# Side-chain swaps in a minibinder against acireductone dioxygenase

The site on acireductone dioxygenase from Aquificota posed a problem of mixed chemistry. Its helices, strands and loops present nonpolar side chains among charged ones, so a binder must cover the former without depriving the latter of water or a polar partner.

Target sequence: MARLVFRKNGKVIENPEEIKSFLSQYGVVYDVWGVDRLPEDVRKNYDIDEENSKAIIQAYEKELKELKEKMGYITEDIVVLSEKTPNLDGLMAKFKREHHHIDDEVRFVVDGSGIFPVKIEDDIVDIHVEAGELIVVPAGARHWFELDENRKIKCIRVFKTPAGWEAIYNENETATMRD

Starting binder, 94 residues: NSKEENLRLYAEFMDEMFAALDKFDKLKKEKGAEEARRILEGERKKILEIAKELVKRDPLIARSIFNLFNGPSVAELSPEFFKLRAEFFEKQRQ

A model of the two together, with the target as the first chain:
Amino acid sequence: MARLVFRKNGKVIENPEEIKSFLSQYGVVYDVWGVDRLPEDVRKNYDIDEENSKAIIQAYEKELKELKEKMGYITEDIVVLSEKTPNLDGLMAKFKREHHHIDDEVRFVVDGSGIFPVKIEDDIVDIHVEAGELIVVPAGARHWFELDENRKIKCIRVFKTPAGWEAIYNENETATMRD
Amino acid sequence: NSKEENLRLYAEFMDEMFAALDKFDKLKKEKGAEEARRILEGERKKILEIAKELVKRDPLIARSIFNLFNGPSVAELSPEFFKLRAEFFEKQRQ
């Protein structure tokens, strides 16, 4: 189950309906697609594997199509982070430093868990997500990504550009990651 | 040839890239970005060579590294890596 943790005063919201309602006030989408449709060995495979990736994307074809049509996204991929990932600690430090606010952040969690800290008004709200949950943080909301104590997450990511490359390629002419 | 060799290249890339970025950050402060790139020419070449090999051997791992290393520091360290990245994703559209 997702939960919100407010850094300023330590407040916690764990009720899914309250989470969805609160986040919607700031344009953040929270939804639950579930993972019961995935065989356990497919869901829990953290290898970088073409057949595994295709099987997962196919299983969520309907939801992905609706999201793309509704939000203008065009591509998706699978990301896996775990103790198998080379230099996981270096990556986690990098992700924590990279504060995004120019592009939407779209993640559906297939397995594991993670944290999306989002700047909301004068506070930072940690959005804890786990398997079966979708989070969409819109452009304009400053956020980043952290692994929690489980140190693993497997996601479908969805993009408006081919894997985000255009925003970085022309840093003088397009939106880039800052700060 | 194997999945095992591709994973070794992935690990080598990660080690080389993070080491180069750390050195670049320090050298950039001291000598500026242009001189830092010159000093790190060997490291930049090795990173690019491993990335090119991964593009050939295992496009999914290649996609992973291109998506993990897409920020300004990497672009400033190695414009060549970003050019390879752009070419890779252009082919994916076709």
């Amino acid at each position: 189950m997702a939960r919100l943790v407010f850094r300023k005063n330590g407040k916690v919201i764990e009720n899914p309906e309250e989470i969805k309602s609160f986040l919607s006030q700031y344009g953040v989408v929270y939804d639950v697609w579930g993972v019961d449709r995935l065989p356990e060995d497919v869901r829990k495979n953290y290898d970088i594997d073409e057949e595994n990736s295709k099987a997962i994307i196919q299983a969520y074809e309907k939801e992905l199509k609706e999201l793309k049509e509704k939000m203008g996204y065009i591509t998706e991929d699978i990301v896996v982070l775990s103790e198998k990932t080379p230099n996981l600690d270096g990556l986690m430090a990098k992700f924590k430093r990279e504060h995004h606010h120019i592009d939407d952040e779209v993640r559906f969690v297939v397995d594991g868990s993670g944290i999306f800290p989002v700047k909301i008004e004068d506070d930072i709200v940690d959005i804890h997500v786990e398997a079966g949950e979708l989070i969409v943080v819109p452009a304009g909301a400053r956020h980043w990504f952290e692994l929690d104590e489980n140190r693993k997450i497997k996601c479908i990511r969805v993009f408006k550009t081919p894997a985000g490359w255009e925003a970085i390629y022309n840093e003088n002419e397009t939106a880039t990651m800052r700060d | 040839n194997s999945k095992e060799e591709n994973l070794r290249l992935y690990a080598e890339f990660m080690d080389e890239m993070f080491a180069a970025l750390d050195k670049f950050d320090k050298l950039k402060k001291e000598k500026g970005a242009e001189e830092a790139r010159r000093i790190l020419e060997g490291e930049r070449k090795k990173i690019l060579e491993i990335a090119k090999e991964l593009v050939k051997r295992d496009p999914l791992i290649a996609r992973s590294i291109f998506n993990l290393f897409n920020g300004p520091s990497v672009a400033e360290l190695s414009p060549e890596f970003f050019k390879l990245r752009a070419e890779f994703f252009e082919k994916q559209r076709q």

Binding was never measured; all structures and outcomes here are computed predictions. Each step was made on, and compared with, the best design so far. Target residues are labeled as such, and all others belong to the binder.

## 1. Y10->D

Predicted affinity following Y10->D turned out far lower. In helix 1, Y10 had rested against target I48 and P86, whereas the variant could not be placed reliably. A short, charged aspartate was probably a poor cover for these nonpolar loop residues.

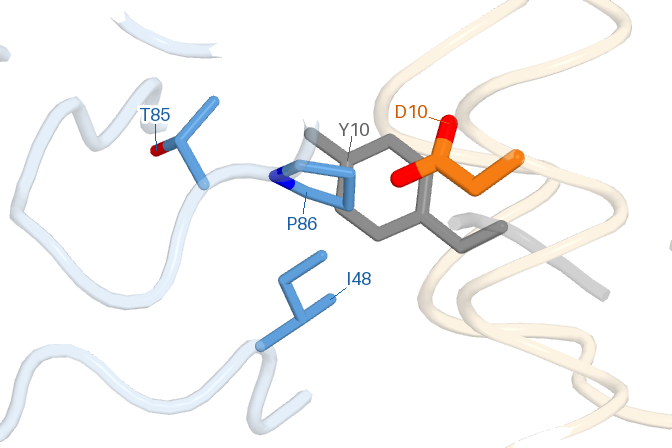
Y10->D near target I48, T85 and P86, with the old side chain gray, the new one orange and target residues blue. Here and below, any dashes link polar atoms that lie close in one sampled model; a bond that most other predictions lack is treated as absent in the text.

## 2. R63->Y

According to the model, R63->Y likely diminished binding. R63, in helix 3, had lain against target D77, and no dependable arrangement emerged with tyrosine. A flexible cation may have suited this acidic neighbor better than a ring.

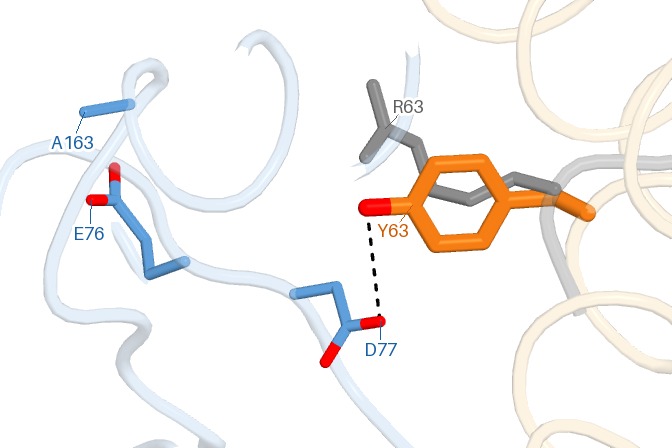
R63->Y near target E76, D77 and A163.

## 3. R85->N and F89->V

As a result of R85->N and F89->V, predicted affinity was lost. Both original helix 5 residues had contacted target W165, and F89 also met target A163. The variant's position was uncertain. Shorter side chains may have covered the tryptophan less well, but the swaps were not separated.

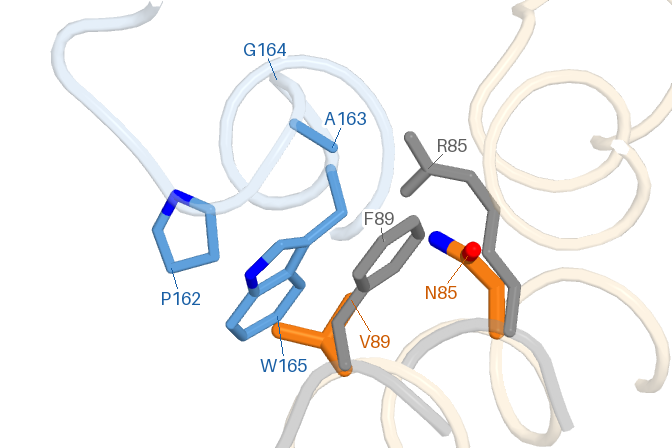
R85->N and F89->V, laid onto the earlier pose, near target P162, A163 and W165.

## 4. F18->E

The F18->E variant was predicted to perform far worse than the starting design, which remained the best so far. From helix 1, F18 had covered target N87, G90, L91 and K94. Glutamate gave no well-defined complex, plausibly because burying a charge against target L91 cost more than the nearby lysine could repay.

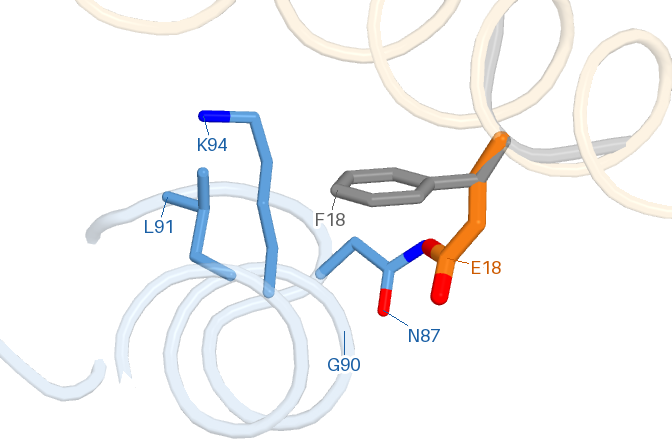
F18->E, laid onto the earlier pose, near target N87, G90, L91 and K94.

## 5. S73->D

When S73->D was modeled, the complex was stabilized, and the swap was kept. S73, in helix 4, had lacked a consistent partner, whereas D73 formed a salt bridge with target K94. The charge pair apparently outweighed the loss of a hydrogen bond from the L68 backbone to that lysine.

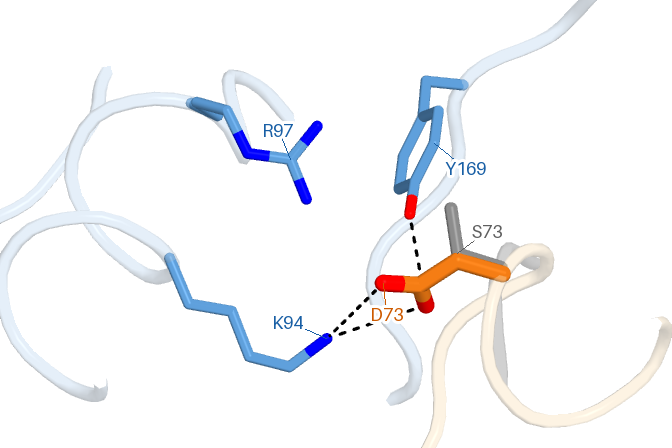
S73->D near target K94, R97 and Y169.

## 6. L60->R and D73->F

Following L60->R and D73->F, computed affinity was far lower. L60, in helix 3, had touched target I48, D49 and E50, while D73 paired with target K94. The variant had no trustworthy placement. Phenylalanine cannot form a salt bridge, although the long arginine may also have contributed to the loss.

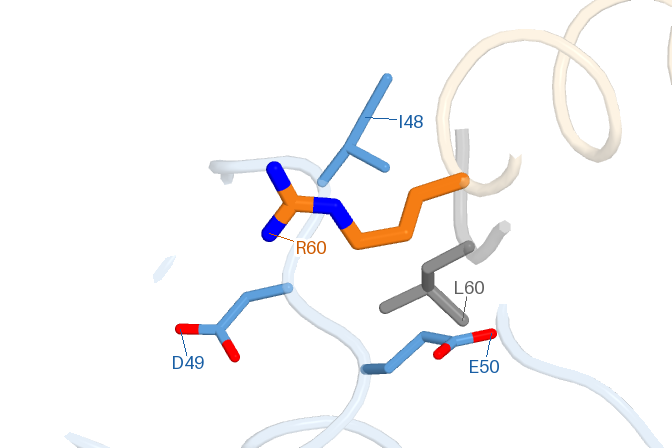
L60->R near target I48, D49 and E50.

## 7. F18->Y and F89->L

The model indicated that F18->Y with F89->L likely weakened binding greatly. F18 had sat against target N87, G90 and L91, while F89 only grazed target P162 and A163. The new contacts could not be assigned. Burial of the tyrosine hydroxyl was one possible cause, but neither swap was tested alone.

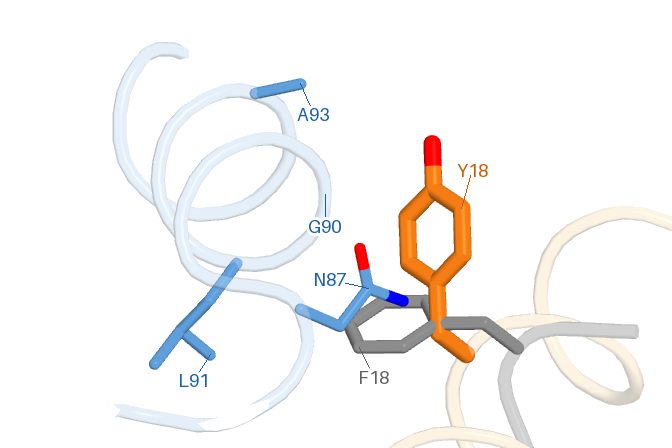
F18->Y near target N87, G90, L91 and A93.

## 8. F82->V

With F82->V, predicted affinity was neither appreciably gained nor lost, and the swap was set aside. Neither side chain at this helix 5 position engaged the target consistently, which probably explained the indifference.

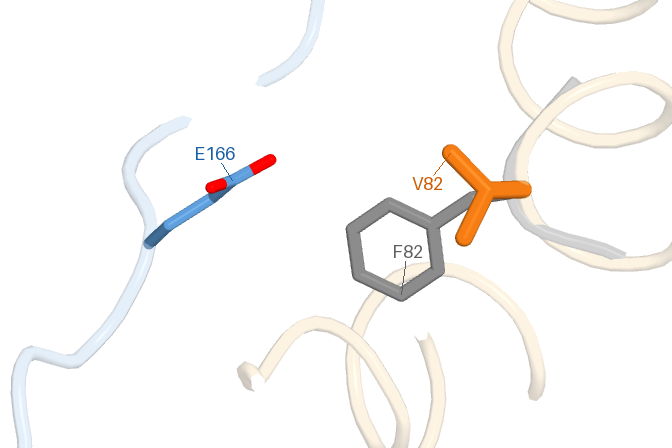
F82->V near target E166.

## 9. F18->I

The F18->I variant was predicted to perform far better than the best design so far, and replaced it. I18 met target N87, G90 and L91, just as F18 had. Nearby, D15 gained a hydrogen bond to target N87 and D22 a salt bridge with target R97, while L60 lost contact with target I48. A smaller side chain that remained nonpolar may have let helix 1 settle and its polar groups reach their partners.

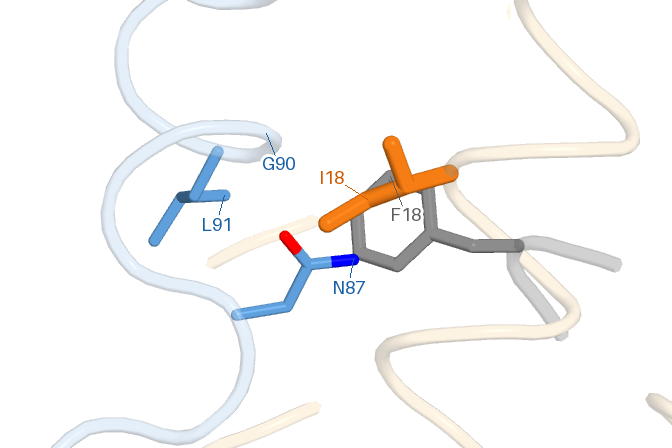
F18->I near target N87, G90 and L91.

## 10. R63->F

Modeling R63->F destabilized the complex. Neither residue held a persistent target contact in this background, so direct contacts did not explain the result. The binder shifted, however, and N67 lost its hydrogen bond to target D77, suggesting an indirect cost of placing a ring here.

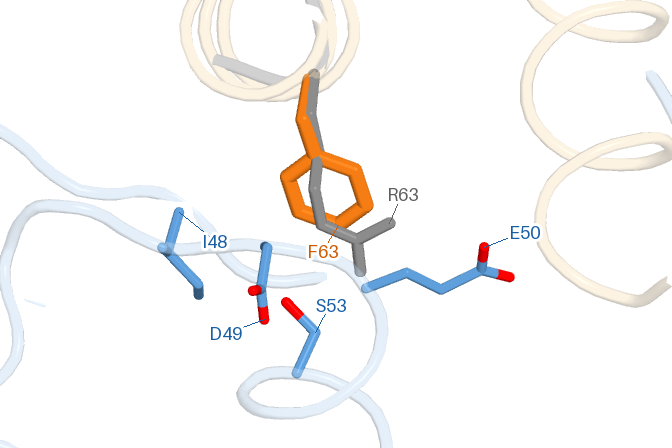
R63->F, with the old binder laid onto the new pose, near target I48, D49, E50 and S53.

## 11. L68->A and N70->G

Predicted affinity after L68->A and N70->G was essentially unchanged, and neither swap was kept. L68, in helix 3, had leaned on target L91, whereas alanine only brushed target L91, K94 and F95. In the following loop, glycine gave up the faint contact of N70 with target R157. As the binder moved, S64 and N67 lost contacts, but L60 reached target I48 and D49 and R63 reached target D77, perhaps compensating.

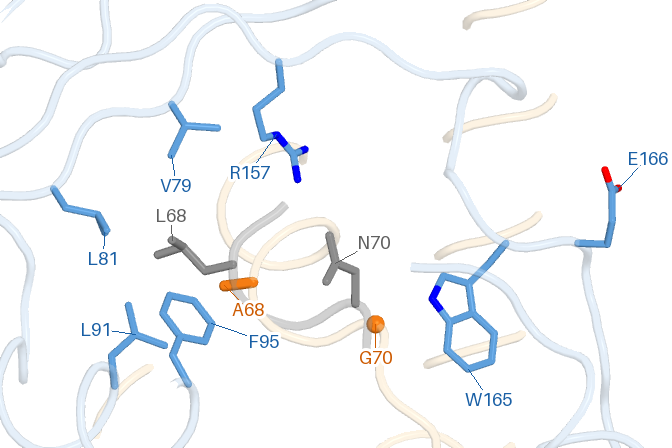
L68->A and N70->G near target L91, F95, R157 and W165.

## 12. D15->S

In the model, D15->S likely diminished binding severely. The hydrogen bond from this helix 1 position to target N87 dwindled to a marginal contact. The binder also shifted, separating D22 from target R97 and S64 from target I48, although L68 gained contact with target F95. Serine was perhaps too short to maintain a bond that helped position the helix.

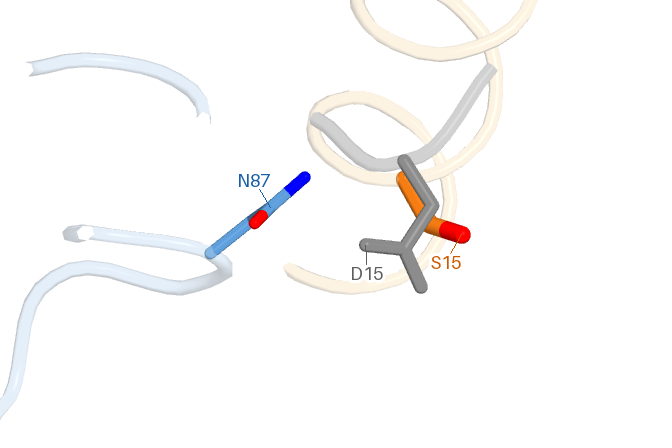
D15->S near target N87.

## 13. D22->N

D22->N brought no clear gain or loss of predicted affinity, so D22 was retained. Its salt bridge from helix 1 to target R97 became a hydrogen bond with the same arginine. A neutral polar partner therefore seemed sufficient here.

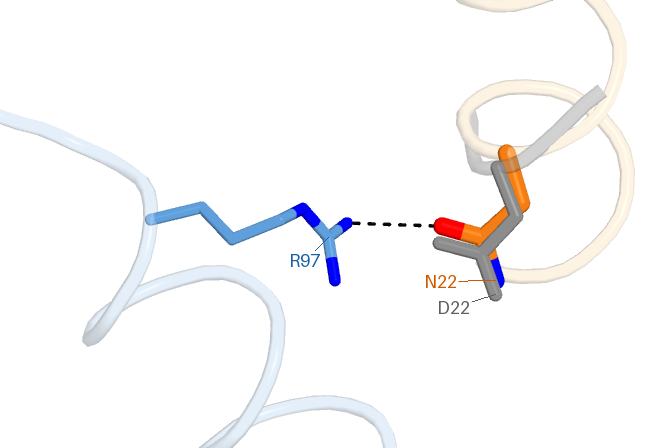
D22->N near target R97.

## 14. F69->Q

Against the target, the modeled F69->Q variant performed far worse than the best design so far. Loop residue F69 had nestled against target L91 and K94, whereas glutamine found no lasting partner. The binder moved, and target K94 exchanged its salt bridge with D73 for bridges with D22 and D25. These new pairs apparently could not replace the nonpolar packing.

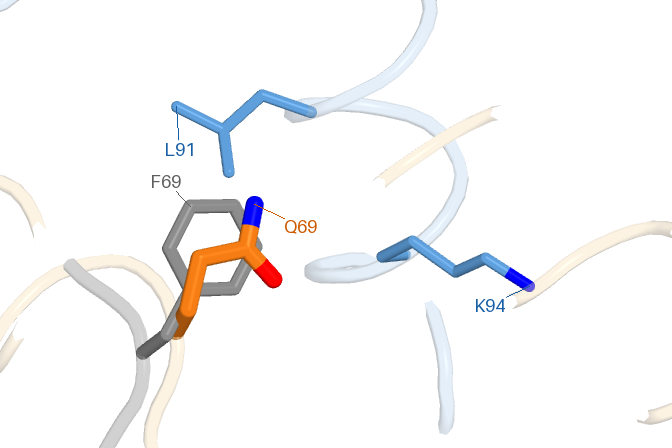
F69->Q near target L91 and K94.

## 15. F69->Y and A75->I

When F69->Y and A75->I were modeled together, the complex was destabilized. Y69 preserved the contacts with target L91 and K94. In helix 4, A75 had fitted against target Y169, whereas isoleucine merely skimmed target M177. Either the added hydroxyl or the extra bulk at position 75 could have been responsible.

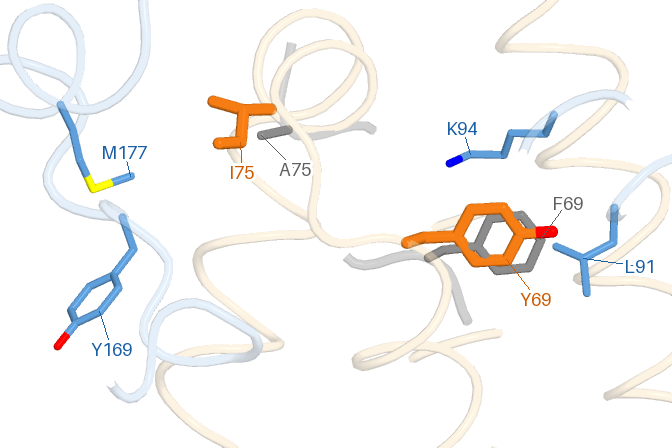
F69->Y and A75->I near target L91, K94, Y169 and M177.

## 16. L60->A and F82->V

Computed affinity following L60->A and F82->V turned out higher, and both swaps were kept. A60 still touched target E50, while V82 lost the slight contact of F82 with target A167. The binder repositioned, with R63 forming a salt bridge to target E50 and N67 resting against target D77. The neutral result of step 8 suggested that the alanine mattered more, perhaps by making room for helix 3, but that step used an earlier background.

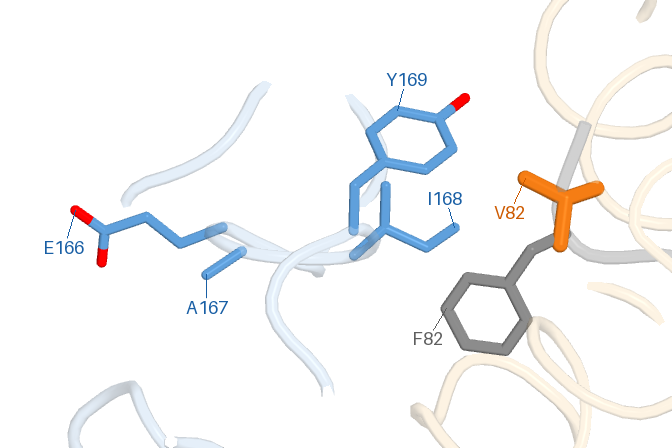
F82->V near target E166, A167, I168 and Y169.

## 17. N70->I and P72->L

By the model's account, N70->I with P72->L likely had little effect on binding, and the pair was not kept. N70 had hydrogen-bonded to target G164 and W165, whereas isoleucine lay against target F159. Position 72, in helix 4, moved from target W165 to target K94 and F95.

In the shifted complex, F69 and D73 lost their hold on target K94, and D73 left the like-charged target E98. D22 and D25 formed salt bridges with target K94 and R97, respectively. Gains and losses seemingly canceled.

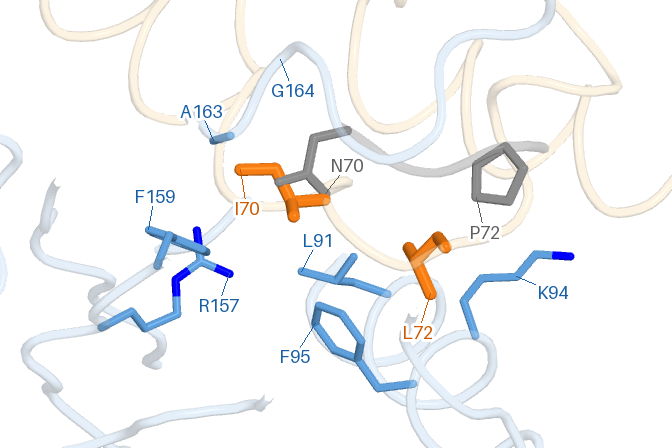
N70->I and P72->L near target K94, F95, F159 and G164.

## The best design and what the target favored

The best design overall came from step 16 and carried F18->I, L60->A, S73->D and F82->V. It was predicted to bind far better than the start, with a confidently modeled interface.

Final sequence: NSKEENLRLYAEFMDEMIAALDKFDKLKKEKGAEEARRILEGERKKILEIAKELVKRDPAIARSIFNLFNGPDVAELSPEFVKLRAEFFEKQRQ

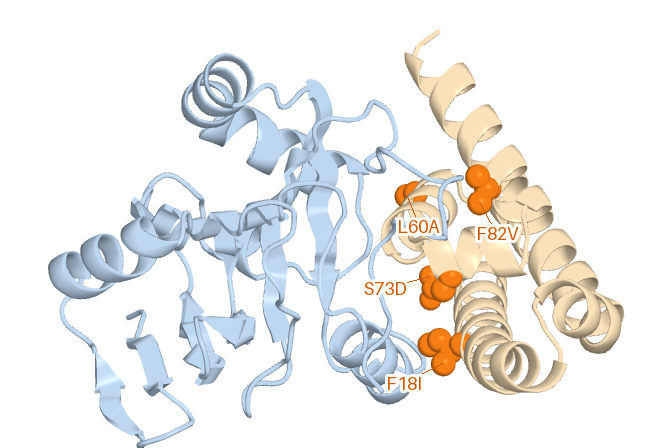
The final complex, with the target pale blue, the binder pale orange and side chains that differ from the start as orange spheres.

The predictions favored a nonpolar center: Y10 against target I48 and P86, a compact hydrophobic residue at position 18 against target G90 and L91, and F69 against target L91 and K94. Around it, they favored matched polar groups, with D15 bonded to target N87, D73 paired with target K94, and R63 and N67 facing target E50 and D77. Either aspartate or asparagine at position 22 served target R97. Alanine at position 60 was favored in combination with V82.

The predictions argued against acids at positions 10 and 18, serine at 15, glutamine at 69 and aromatic rings at 63. Tyrosine at 18 or 69, arginine at 60, phenylalanine at 73, isoleucine at 75 and shorter residues at 85 and 89 appeared only in unfavorable pairs, so the case against each remained tentative.